Researcher: The target is an antibiotic biosynthesis monooxygenase from an unclassified Herbaspirillum: MSSSSASSTSAVVFRVDKFVVPAASLDAFITRLRYVHAILVDLPGSVQRHILSQIGGDGEFNVVTFLEWADIDAMTAAVTHVQKRFAEDGFDPKKMVADLGIRADQGFYQKA

The starting binder is a nanobody, numbered sequentially along its chain: EVQLVESGGGLVQAGGSLRLSCVASGITIKNHAMAWYRQPPGNERDWVATILSDRTFYADSVKGRFTVSRDNAKNTLYLQMNSLEPEDTATYYCWDFLHYIWGQGTLVTVSS

Modeller: None of these binders has been made or assayed, so every structure and binding effect is a prediction.

Researcher: The first step pairs R55->F in the binder's CDR2 loop with L98->F in CDR3. R55 hydrogen-bonds to target Q110, and L98 rests against target Q106 and F108. What happens?

Modeller: The pair is predicted to be very helpful and becomes the template, the design that further mutations build on. F55 has no steady contact, and binder T50 loses its hydrogen bond to target T76. F98, however, lies along the target strand at Q106, G107 and F108, with a backbone hydrogen bond to Q106. A flat ring may suit the space over a glycine, though this step cannot apportion the credit.

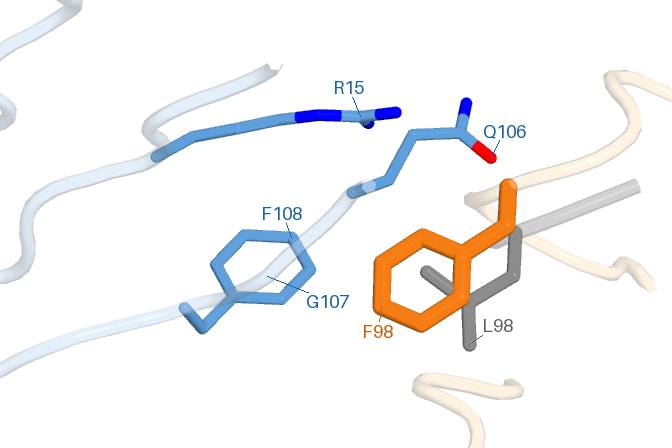
L98->F, with the old side chain in gray, the new one in orange, and target R15, Q106, G107 and F108 in blue. Dashes in these pictures mark polar contacts in a single prediction; the text goes by what most predictions agree on, which may be fewer bonds.

Researcher: What about F97->W with F98->L? In CDR3, F97 touches target M75, V79 and F108 while its backbone bonds to R15, and F98 has those strand contacts.

Modeller: Together they are predicted to be very harmful. The binder no longer has a reliable placement. Tryptophan may be too large for the space between the target's helix and strand, but the ring at 98 is lost too.

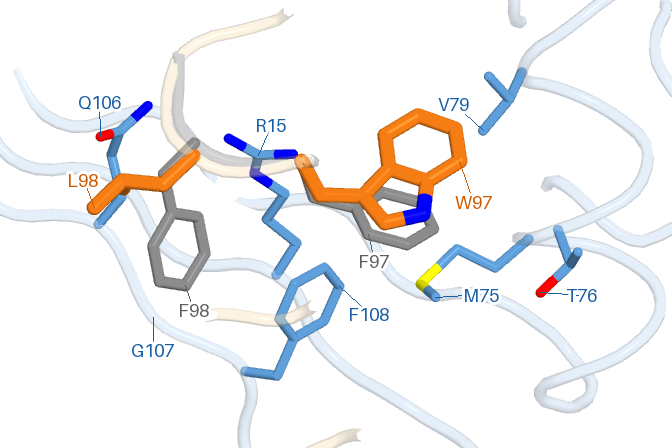
F97->W and F98->L laid onto the template's pose, near target R15, M75, V79, Q106 and F108.

Researcher: In CDR2, L52 sits against target I72 and F108. How does L52->N fare?

Modeller: It is predicted to be severely harmful, leaving the binding mode uncertain. Asparagine is close to leucine in size, so the likely problem is a polar amide between two hydrophobic side chains.

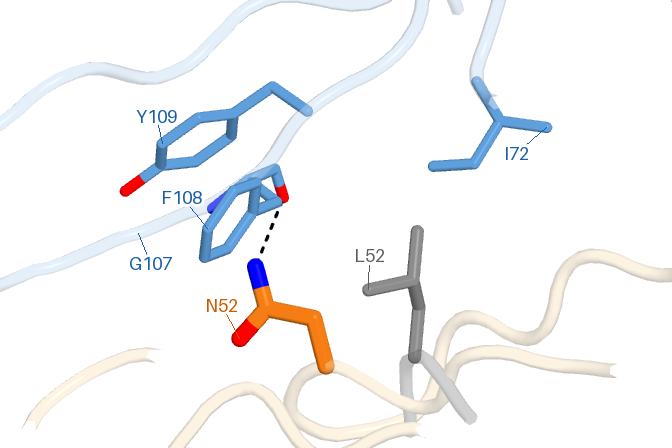
L52->N beside target I72, G107, F108 and Y109.

Researcher: Next come F57->Y in CDR2 and Y100->A in CDR3. F57 touches target I72, while Y100 hydrogen-bonds to target R15 and leans on both R15 and P93.

Modeller: This combination is predicted to be very harmful. No dependable arrangement emerges. Alanine lacks both the ring and the hydroxyl of Y100, a plausible cost, but either mutation could be responsible.

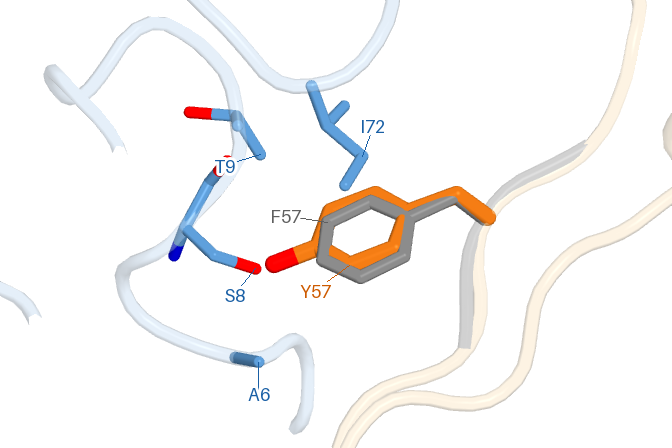
F57->Y laid onto the template's pose, near target A6, S8, T9 and I72.

Researcher: And F57->Y alone, at that same contact with target I72?

Modeller: On its own it is predicted to be helpful, and it joins the template. Y57 keeps I72 and also reaches target S7, S8 and T9. Tyrosine probably suits this boundary between hydrophobic and polar surface. That points to Y100->A as the trouble in the previous step.

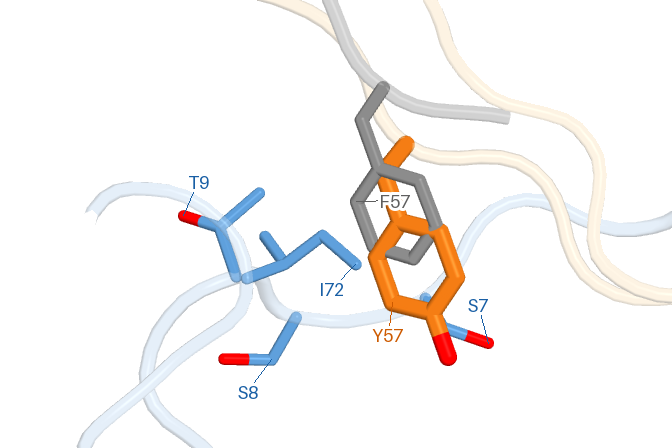
F57->Y beside target S7, S8, T9 and I72.

Researcher: Binder F98 now touches target R15 as well as Q106, G107 and F108. What does F98->L do by itself?

Modeller: Restoring leucine is predicted to be very harmful, and the binder cannot be placed with confidence. Leucine presumably covers the strand less well than a ring does, which supports L98->F as the source of the first step's gain.

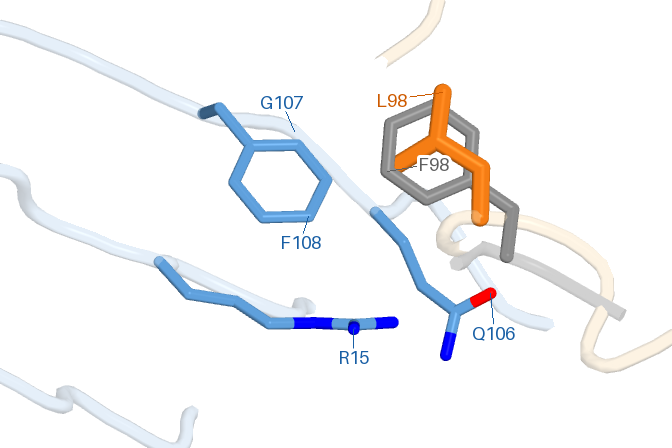
F98->L beside target R15, Q106, G107 and F108.

Researcher: Take D54->E with Y100->H. D54, in CDR2, shares a backbone-to-backbone hydrogen bond with target S5, and Y100 still engages target R15 and P93.

Modeller: The two are predicted to be strongly harmful. There is no trustworthy complex to inspect. The shorter histidine may fail to reach R15, which would fit the alanine result, but neither mutation at 100 appears alone.

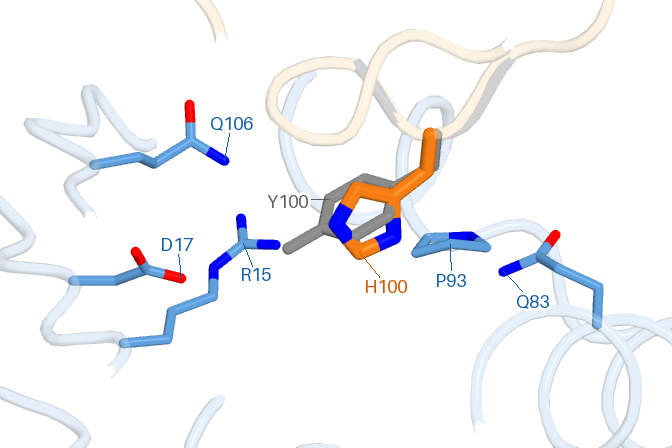
Y100->H laid onto the template's pose, near target R15, D17, Q83, P93 and Q106.

Researcher: In CDR1, A33 lies against target F108. What comes of A33->P?

Modeller: Proline is predicted to be harmful. It still touches F108, but nearby contacts rearrange: binder L52 trades target F108 for I72, binder W47 gains target D73, and binder Y57 loses target S8. The rigid ring may disturb how its neighbours sit.

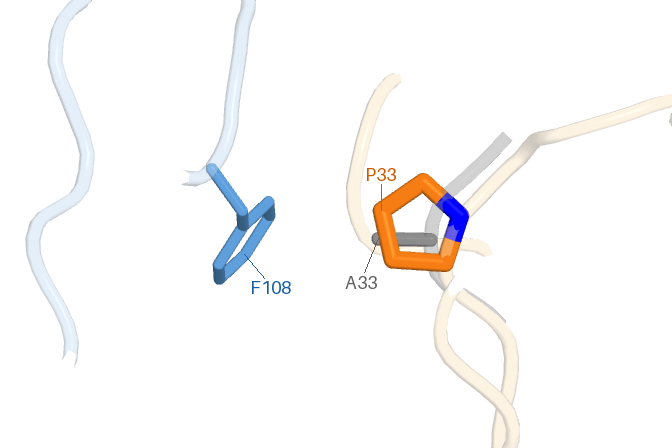
A33->P beside target F108.

Researcher: I51 in CDR2 only grazes target S4. What about I51->E?

Modeller: That mutation is predicted to be harmful. E51 makes no lasting contact, and binder Y100 stops resting against target R15. The contacts offer little explanation. This position usually faces a nanobody's core, where a charge could unsettle the loop.

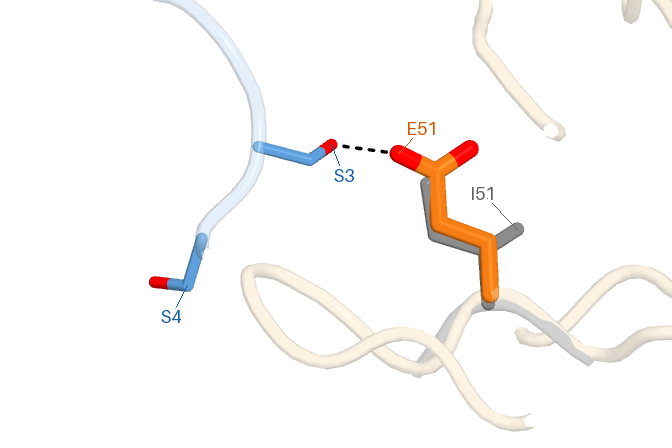
I51->E near target S3 and S4.

Researcher: And I51->P, replacing the same light touch on target S4?

Modeller: It is predicted to be very harmful. The binder adopts a different pose, with P51 just brushing target T76. Proline restricts the backbone and removes a hydrogen-bond donor, so both mutations suggest that isoleucine supports the shape of CDR2.

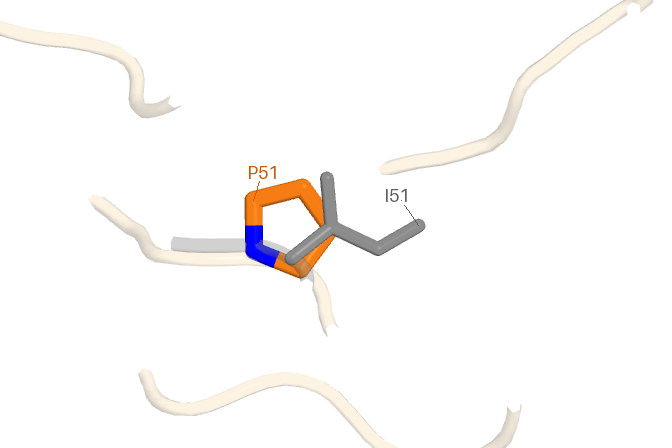
I51->P with the old binder laid onto the new pose and no target residue near enough to draw.

Researcher: The next step combines L52->F and Y57->H. In the template, L52 meets target F108, and Y57 spans target S7, S8, T9 and I72.

Modeller: This pairing is predicted to be highly harmful. F52 reaches target I72, M75 and F108, but H57 keeps only T9 and I72, and binder Y100 no longer lies against target R15. Crowding at 52 or reduced coverage at 57 could explain it. Added contacts at one position need not improve the whole.

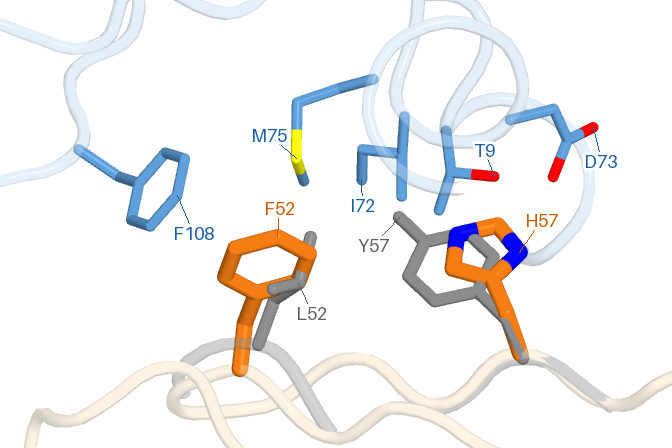
Y57->H and L52->F with the old binder laid onto the new pose, near target T9, I72, M75 and F108.

Researcher: What about T56->G with F98->I? T56, in CDR2, touches target S4 and hydrogen-bonds to the backbone of S5, A6 and S7. F98 covers target R15 and Q106 through F108.

Modeller: These are predicted to be very harmful together. G56 holds no stable contact, and I98 touches only Q106, without the backbone hydrogen bond. Glycine may loosen CDR2, and the branched isoleucine may fit the strand poorly.

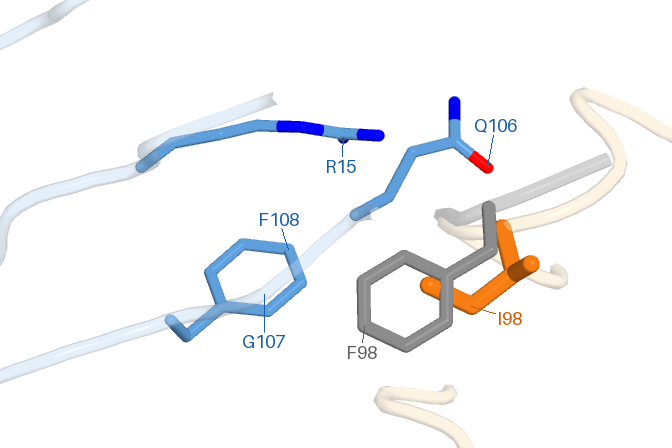
F98->I beside target R15, Q106, G107 and F108.

Researcher: H99 in CDR3 makes only glancing contact with target K94. How does H99->E turn out?

Modeller: Glutamate is predicted to be helpful, and the template takes it on. E99 forms a salt bridge with K94. Pairing with that positive charge apparently outweighs the loss of binder Y100's packing against target R15.

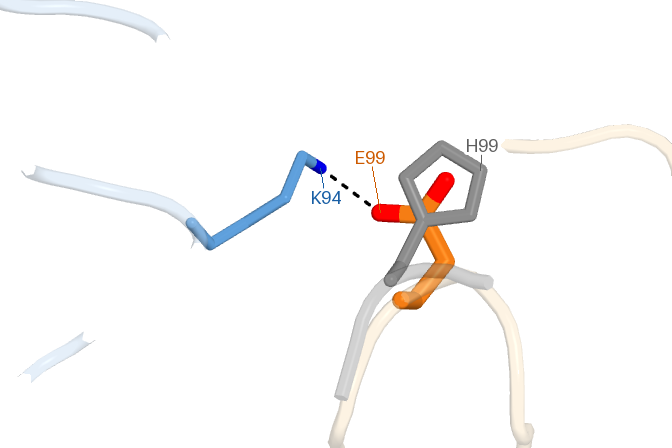
H99->E beside target K94.

Researcher: Now F98->I comes alone, with F98 still over target R15 and the strand from Q106 to F108.

Modeller: The swap is predicted to be very harmful. I98 retains Q106 and F108 but loses R15, G107 and the backbone hydrogen bond. Farther away, binder Y37, R45 and Y57 lose target V79, T80 and S8, respectively. As with leucine, hydrophobicity without a flat ring seems insufficient.

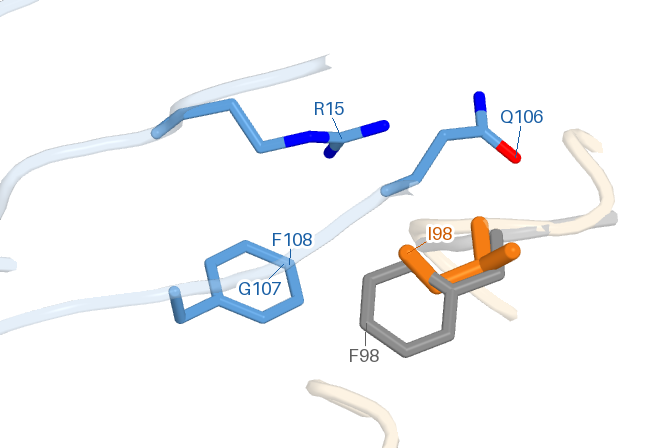
F98->I with target R15, Q106, G107 and F108 around it.

Researcher: What does A33->I do where the binder's alanine meets target F108?

Modeller: Isoleucine there is predicted to be severely harmful. It keeps F108, but the binder shifts. Binder W102 gains target Q83, while binder Y37 loses target V79 and its hydrogen bond to T76, and binder R45 loses target T80. Taken with proline, this suggests room for only a small side chain.

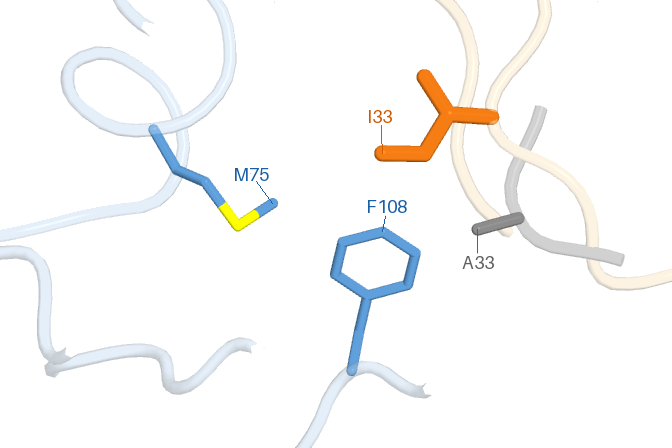
A33->I near target M75 and F108.

Researcher: And F98->Y, where the phenylalanine contacts target R15, Q106, G107 and F108?

Modeller: Tyrosine is predicted to be harmless, essentially neutral, so the template keeps F98. Y98 preserves the strand contacts and the backbone hydrogen bond to Q106, though not the contact with R15. The shared aromatic ring is probably what matters.

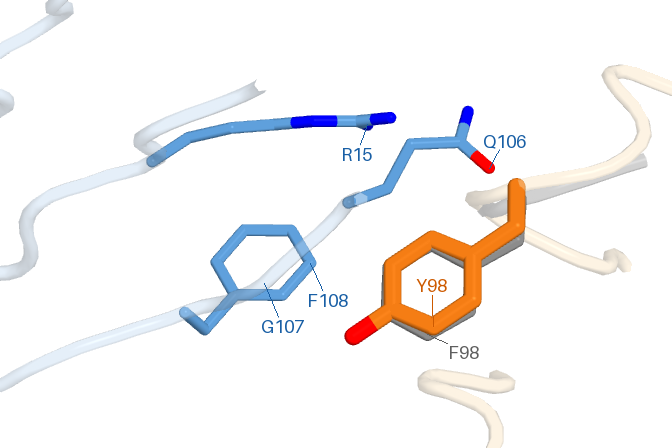
F98->Y beside target R15, Q106, G107 and F108.

Researcher: Binder F97 still nestles among target M75, V79 and F108, its backbone bonded to R15. What about F97->L?

Modeller: This step is predicted to be very harmful, with no convincing placement of the binder. Leucine may be too small to bridge the helix and the strand.

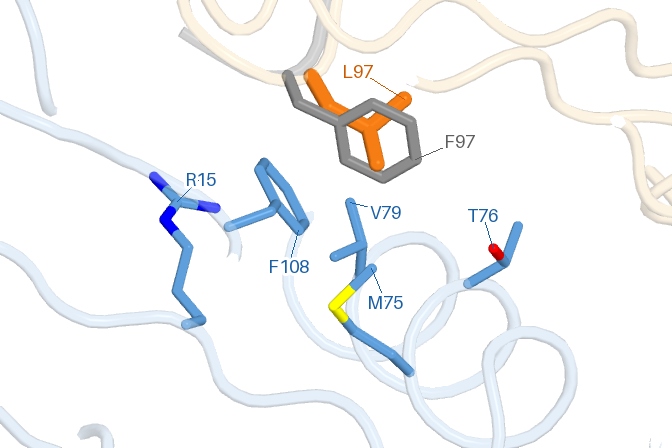
F97->L among target R15, M75, T76, V79 and F108.

Researcher: How does F97->M fare among those same neighbours?

Modeller: Methionine is also predicted to be very harmful, and the pose is again unresolved. A flexible hydrophobic chain apparently cannot replace the ring. The site seems to suit phenylalanine's size and shape, although the evidence against tryptophan comes only from a double mutation.

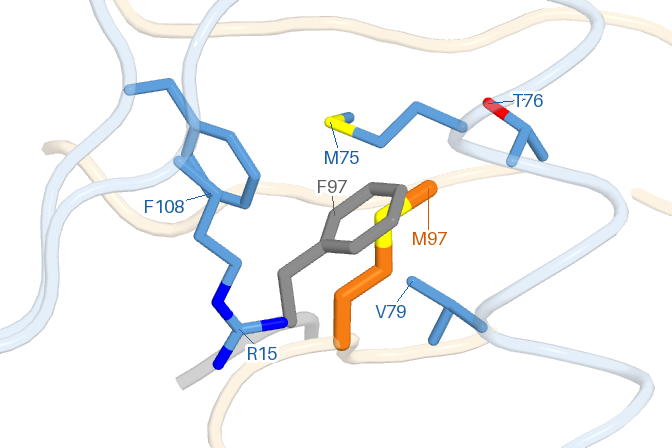
F97->M among target R15, M75, T76, V79 and F108.

Researcher: Which design comes out best overall?

Modeller: The template carrying R55->F, F57->Y, L98->F and H99->E is predicted to be far better than the start, with a confidently modelled interface. Its sequence is: EVQLVESGGGLVQAGGSLRLSCVASGITIKNHAMAWYRQPPGNERDWVATILSDFTYYADSVKGRFTVSRDNAKNTLYLQMNSLEPEDTATYYCWDFFEYIWGQGTLVTVSS

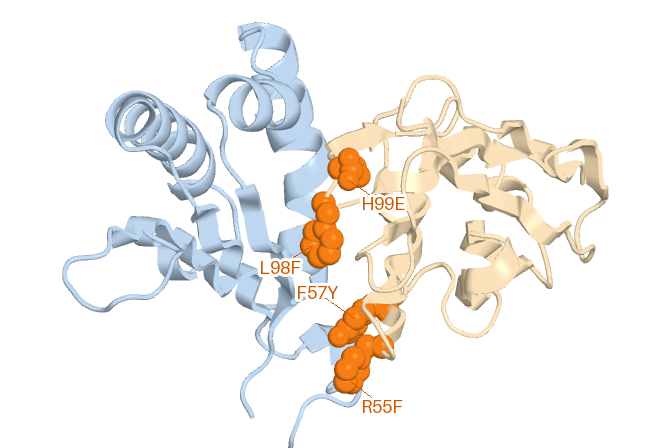
The final complex, with the target in pale blue, the binder in pale orange and the side chains that differ from the start as orange spheres.

Researcher: What does this target want from a binder?

Modeller: The predictions favor a closely fitted hydrophobic cluster around target F108. On the binder, that means phenylalanine at 97 reaching target M75 and V79, phenylalanine or tyrosine at 98 along the strand, leucine at 52 and a small alanine at 33.

Around that cluster, they favor binder Y57 where target I72 meets S8 and T9, and binder E99 opposite target K94. Binder Y100, bonded to target R15, looks worth keeping, though that rests on paired mutations. The binder's Y37, R45, W47, W95 and W102 cover the target helix from T76 to Q83, but no step varies them.

The predictions argue against non-aromatic side chains at binder positions 97 and 98, a polar one at 52, added bulk at 33, and glutamate or proline at 51, which seems to matter despite scarcely meeting the target.